The starting design is a 72-residue minibinder set against a lipocalin-like protein from Flavobacterium. Nothing here is measured in an experiment: every structure and every outcome is a computational prediction.

Target: MKKIALFALGFIAISCTENKQVNSIVSIQGQWKTLQKKVSAKAPSHNVGNCDGDNVKWKGDIYTFNADGSFSTKDICSGKPNNTQGNKWKYEDNVLTLEYMDKDNEMKEVYSVSDIGGDKIKWRMIYTRHDMNYMENTGYYLIMQKQ

Starting design: QGAFENPDELFKALIKFGPFNEEQKQELKELLNDPDVTIGDVVFWKRFSFPSVSEKSVRDFEIILRIHERPN

Here is the predicted structure of the unmutated complex.
Amino acid sequence: MKKIALFALGFIAISCTENKQVNSIVSIQGQWKTLQKKVSAKAPSHNVGNCDGDNVKWKGDIYTFNADGSFSTKDICSGKPNNTQGNKWKYEDNVLTLEYMDKDNEMKEVYSVSDIGGDKIKWRMIYTRHDMNYMENTGYYLIMQKQ
Amino acid sequence: QGAFENPDELFKALIKFGPFNEEQKQELKELLNDPDVTIGDVVFWKRFSFPSVSEKSVRDFEIILRIHERPN
């Protein structure tokens, strides 16, 4: 209801349902290709997944999100899966949470997800945990394209 | 005045822990010379610029950064 009050600006015939971008959230399941990444507030953004020979500059991944809450990633150019285990995803209220093991390290990545048009979404990192180290407000984001 | 004593020497030490292409080397050089960049920013750059980065490689990177941190 609070969101509906905020949305009195944005829409007229919807007040009786949840929101909006509503079911754009259902688009997480499936396959997404990384197009662009920004790795910190201080670094430029980069187009990724350019498979030009000696110009494997910024590697990009394809993410596959399965209905059972598992996910996998593979390198765009080689097609080789990344070597992680226990990969689980959760998506709720435009927040995407990824958890996985990289060898013996517990990894967690939390993203705010927004629809940016053209079958693209933006994943802005709001929290990450690498083993016992935590980082917030990193400026990291990915631009993802539905496949 | 940035976070690092002798950024040029630091750069030379860090690129041994590549591989890095020329664009990546240039970006690293610019980060090390930015007065507002912290050790954490560079560690995060290493961890998330490259999809298959091991924890050991990130830790080694951080150790070298801290060795070159400007003293108070």

The binder's helix 2 lies along target loops, with E23, Q24 and E27 gathered around the target's W58. Helix 3 sets F44 against a largely nonpolar patch including the target's M125, M135 and Y140, which binder F48 also reaches. Binder R47, and E55 on helix 4, hydrogen-bond to the target's H130. Changes always refer to binder positions.

Trial 1. With F44Y and F48A, the binder is expected to bind less tightly. The variant has no reliable pose. One change brings a hydroxyl to the nonpolar patch and the other removes a ring from the target's Y140; either could be responsible.

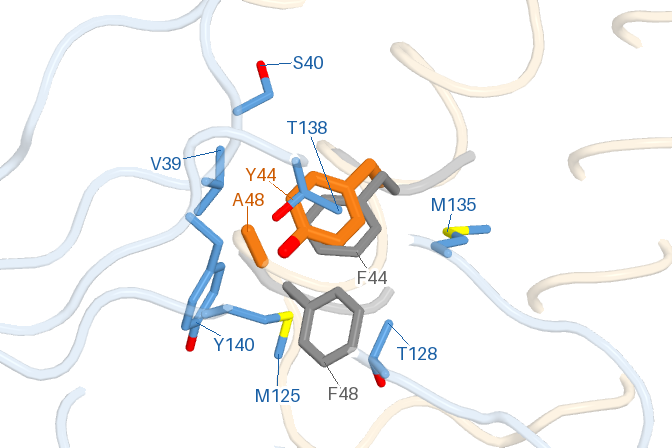
F44Y and F48A, laid onto the earlier pose near target M125, M135 and Y140, with old side chains gray, new ones orange and target residues blue. These views use one predicted model apiece and draw its polar contacts as dashes; some don't hold up in repeat predictions, and the text doesn't count them.

Trial 2. For the Q24F variant, we'd expect weaker binding than the incumbent's. The glutamine rests against target W58 and hydrogen-bonds to the backbone of target K57. Phenylalanine is bulkier and cannot make that bond, which may be why the model finds no convincing placement.

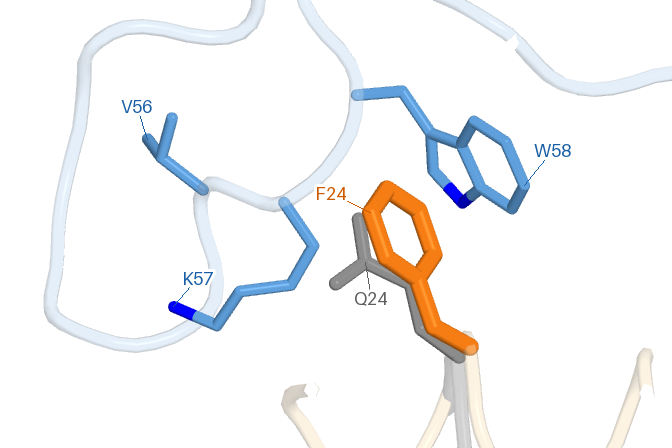
Q24F beside target V56, K57 and W58.

Trial 3. According to the structural model, F44M greatly increases binding. Methionine keeps the ring's contacts with target M125, T128, M135 and Y140, giving up T138, while binder D41 gains a backbone hydrogen bond to target S40 and touches target K42. A flexible nonpolar chain probably lets helix 3 settle better than a rigid ring does. This variant becomes the incumbent.

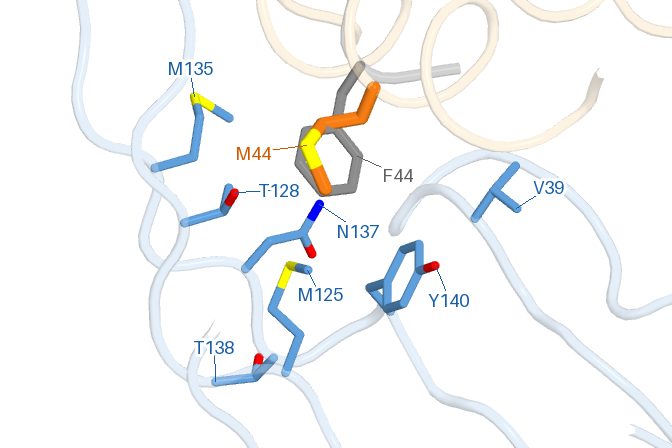
F44M among target M125, T128, M135 and Y140.

Trial 4. With Q24I and R47K, predicted binding comes out weaker than for the incumbent. Isoleucine still touches target W58 but loses the bond to target K57. Lysine hydrogen-bonds to target H130, yet gives up the arginine's contact with target M107 and bond to target T128. Both changes shed interactions, so neither can be singled out.

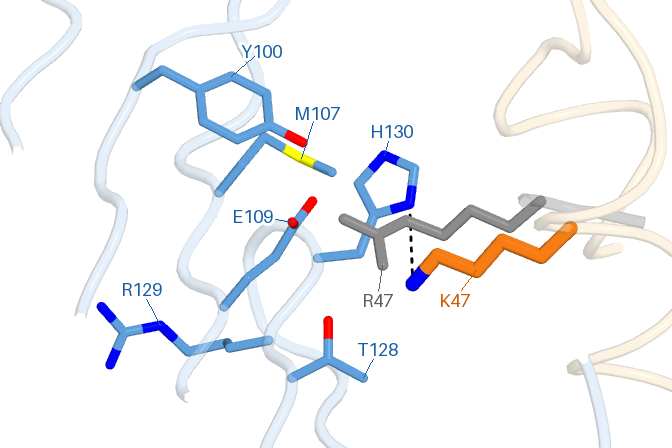
R47K near target M107, T128 and H130.

Trial 5. With F50M, the binder is expected to bind less tightly. This loop phenylalanine only grazes target W58 and K59, and methionine grazes just the latter. Elsewhere, binder N21 and E23 gain contacts while V37 and D41 lose theirs with target K42. The ring may matter mainly for how the binder sits.

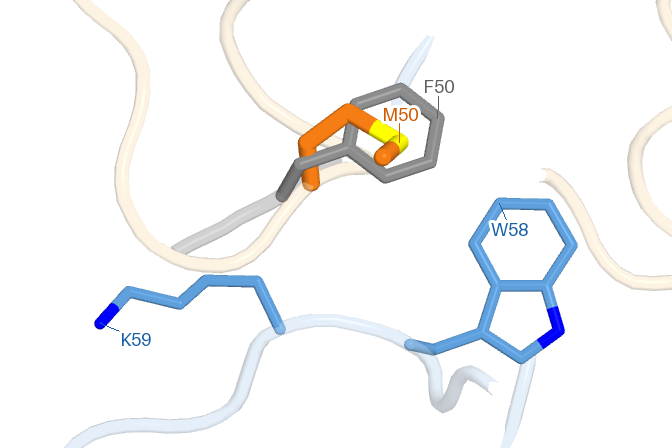
F50M beside target W58 and K59.

Trial 6. For the L31S and V58F variant, we'd expect far weaker binding than the incumbent's. No dependable pose emerges. Serine strips away the nonpolar chain lying against target K42, and phenylalanine may crowd target H130, which the smaller valine touches. Their effects cannot be separated.

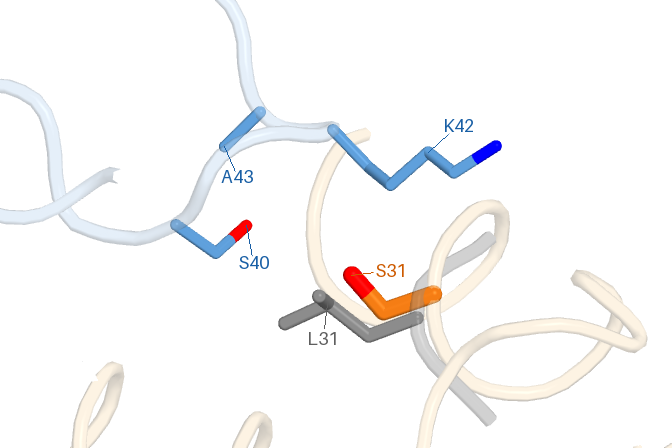
L31S near target S40, K42 and A43.

Trial 7. According to the structural model, E62Q with R66F leaves binding essentially unaffected. Neither helix 4 position holds a lasting contact with the target, before or after. The incumbent stays.

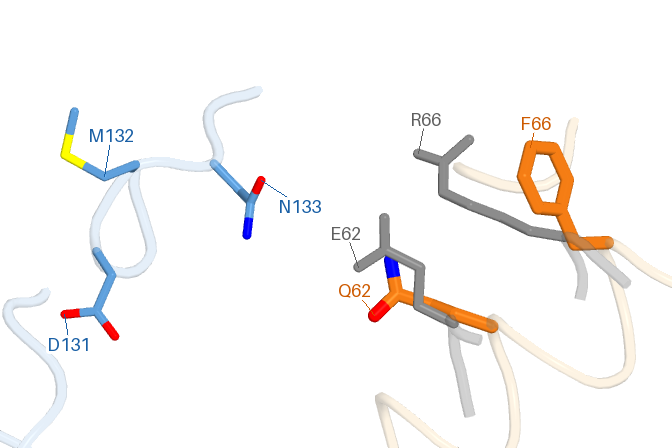
E62Q and R66F, with target D131, M132 and N133.

Trial 8. With Q24D and E55H, predicted binding comes out weaker than for the incumbent. Aspartate forms a salt bridge with target K57 but loses that residue's backbone and target W58. Histidine hydrogen-bonds to target N105 and H130, where the incumbent's glutamate just touches N105. Meanwhile, binder W45 leaves target V39, and binder S49 loses its backbone bond to target K59. The new polar contacts apparently do not repay these losses.

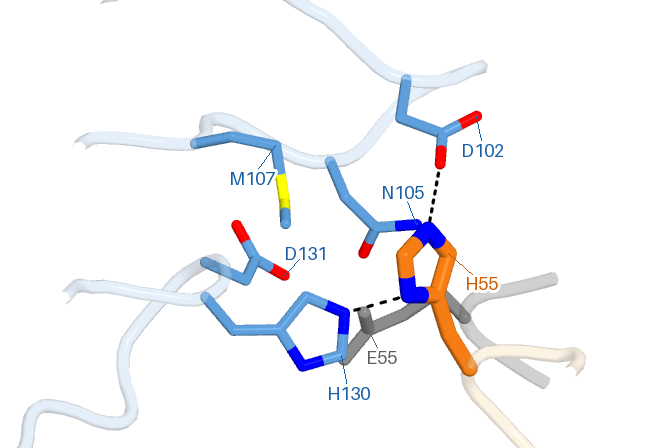
E55H near target N105, M107 and H130.

Trial 9. With G40Q and F48H, the binder is expected to bind more tightly. Where glycine hardly reaches target M135, glutamine lies against it and hydrogen-bonds to the backbone of target E136. Histidine keeps the backbone bond to target K37 and contacts with target V39 and Y140, but loses E109 and M125. The added reach at position 40 is a plausible cause, though it is not isolated. Both changes are carried forward.

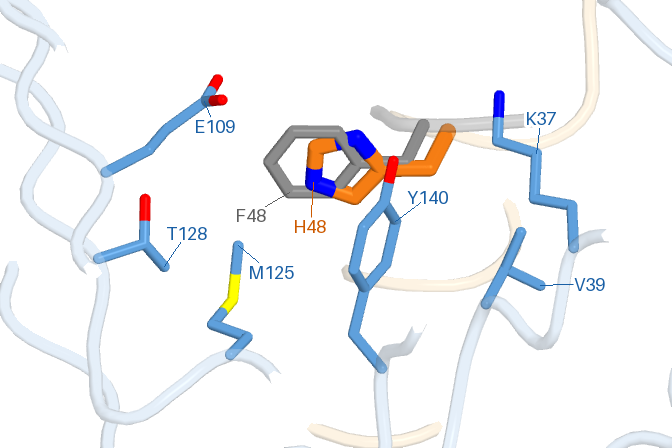
F48H among target K37, V39 and Y140.

Trial 10. For the R47K variant, we'd expect far weaker binding than the incumbent's. The arginine lies against target H130, and with lysine the model cannot place the binder reliably. Positive charge alone is evidently not enough; arginine's length and flat guanidinium group may suit the histidine ring better.

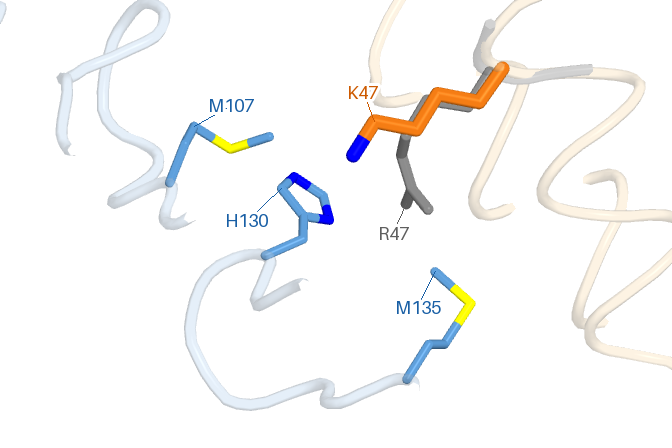
R47K near target M107, H130 and M135.

Trial 11. According to the structural model, E27D with Q40K sharply decreases binding. The pose becomes uncertain. Aspartate may be too short to touch target P44 and W58 while bonding to target H46, as glutamate does. Lysine replaces the amide that bonds to the backbone of target E136 and puts a charge near target M135. Either change could account for the drop.

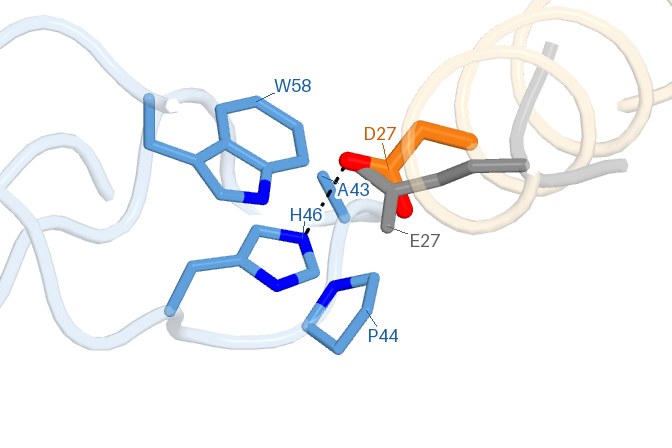
E27D beside target P44, H46 and W58.

Trial 12. With H48Y, predicted binding comes out stronger than for the incumbent. Tyrosine retains the histidine's contacts, extends to target H130, and hydrogen-bonds to both that residue and target T128. The site seems to reward a ring with a polar tip, which can cover target V39 and Y140 while reaching the polar groups beyond. H48Y joins the incumbent.

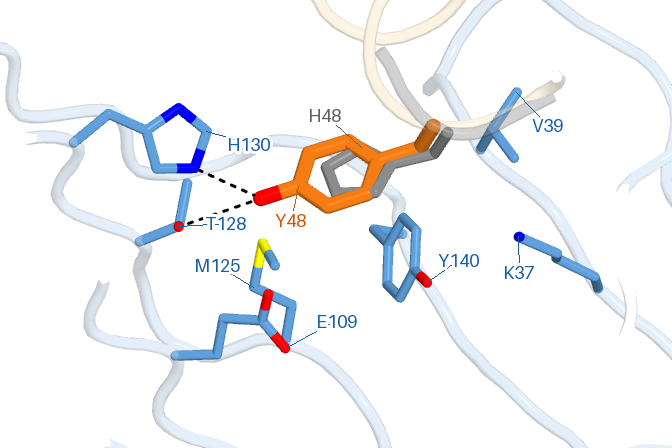
H48Y among target V39, T128, H130 and Y140.

Trial 13. With Q40I and Y48W, the binder is expected to bind far less tightly. Isoleucine keeps target M135 and adds N133, but loses the bond to target E136. Tryptophan reaches toward target Y111, M125, Y141 and L142, abandoning the bonds to target T128 and H130. Binder N21 and E23 also lose hydrogen bonds. Despite new contacts here and elsewhere, the pair probably pulls the binder out of its better alignment.

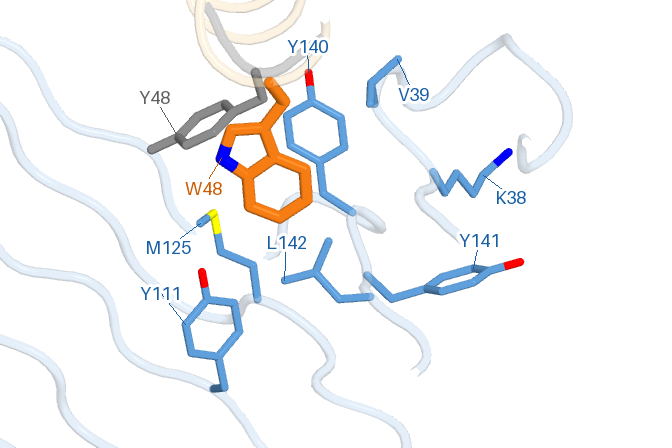
Y48W among target Y111, M125, Y140 and L142.

Trial 14. For the W45Y variant, we'd expect binding on par with the incumbent's. Tyrosine touches target V39 and W58, as tryptophan does, and adds A43, while binder P19 and N21 lose their hold on target V56. Either ring seems adequate, and the incumbent keeps tryptophan.

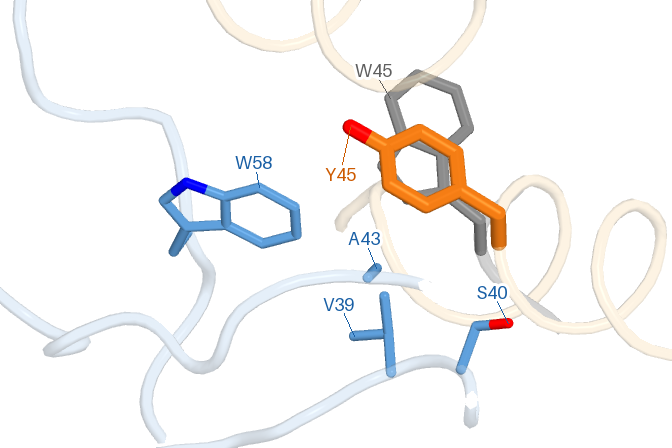
W45Y near target V39, A43 and W58.

Trial 15. According to the structural model, L31M with E55F increases binding. Methionine lies against target K42 as leucine does, and binder D34 gains a salt bridge to that lysine. Phenylalanine extends the glutamate's contact with target N105 to M107 and H130, although binder R47 loses a hydrogen bond to H130. Broader nonpolar coverage could explain the gain, but neither change is tried alone. Both are kept.

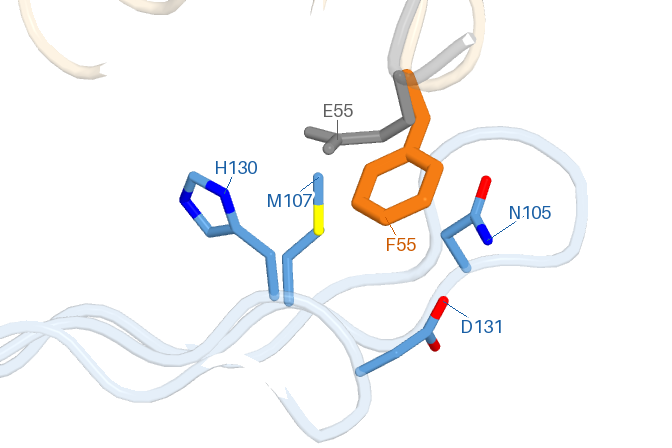
E55F beside target N105, M107 and H130.

Trial 16. With S49W, predicted binding comes out far weaker than for the incumbent. The serine sits against target W58, its backbone hydrogen-bonded to that of target K59. Such a close approach probably leaves no room for tryptophan, and the variant has no trustworthy pose.

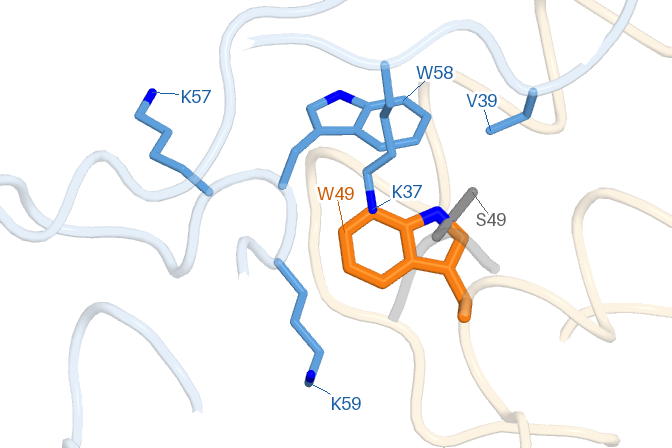
S49W near target K57, W58 and K59.

Trial 17. With H68F, the binder is expected to bind about as tightly. Neither side chain makes sustained contact with the target, and the change is not kept.

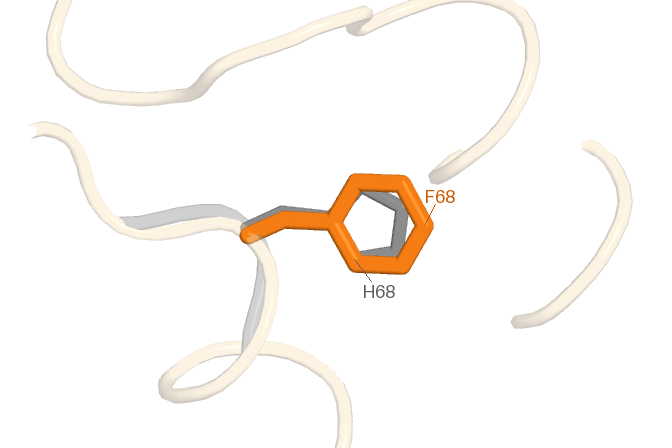
H68F, with no target residue close enough to draw.

The best design overall is the one from trial 15, carrying L31M, G40Q, F44M, F48Y and E55F. It is predicted to bind far better than the starting design, and the model is confident of its interface.

Final design: QGAFENPDELFKALIKFGPFNEEQKQELKEMLNDPDVTIQDVVMWKRYSFPSVSFKSVRDFEIILRIHERPN

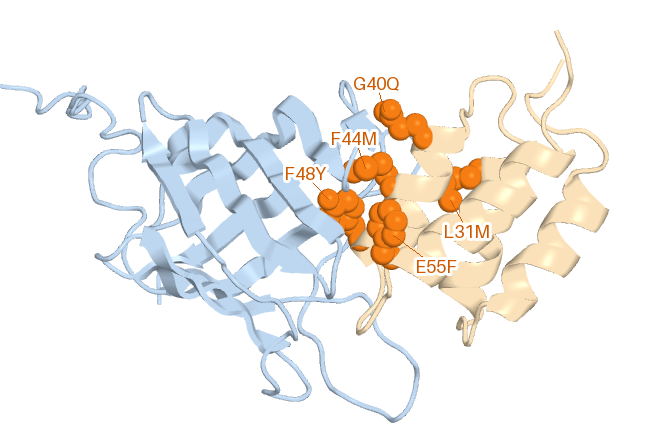
The final complex, with the target pale blue, the binder pale orange and side chains that differ from the start as orange spheres.

Against this target, the predictions favor an interface centered on the binder's helix 3. They prefer flexible methionine at 44 against target M125, M135 and Y140, arginine at 47 against target H130, and tyrosine at 48 to bond with target E109, T128 and H130. Tryptophan or tyrosine serves at 45, and a small serine at 49 suits the approach to target W58 and K59.

Around that core, the favored design keeps E23, Q24 and E27 beside target W58, and phenylalanine at 50. It also has a long nonpolar chain at 31 against target K42, glutamine at 40 reaching the backbone of target E136, and phenylalanine at 55 over target M107 and H130, though these three are supported only by paired changes.

The predictions argue against phenylalanine at 24, lysine at 47, tryptophan at 49 and methionine at 50 and, less certainly, against shortening 27 or 31 or placing alanine or tryptophan at 48. The changes tried at binder positions 62, 66 and 68, which lie off the interface, bring no predicted benefit.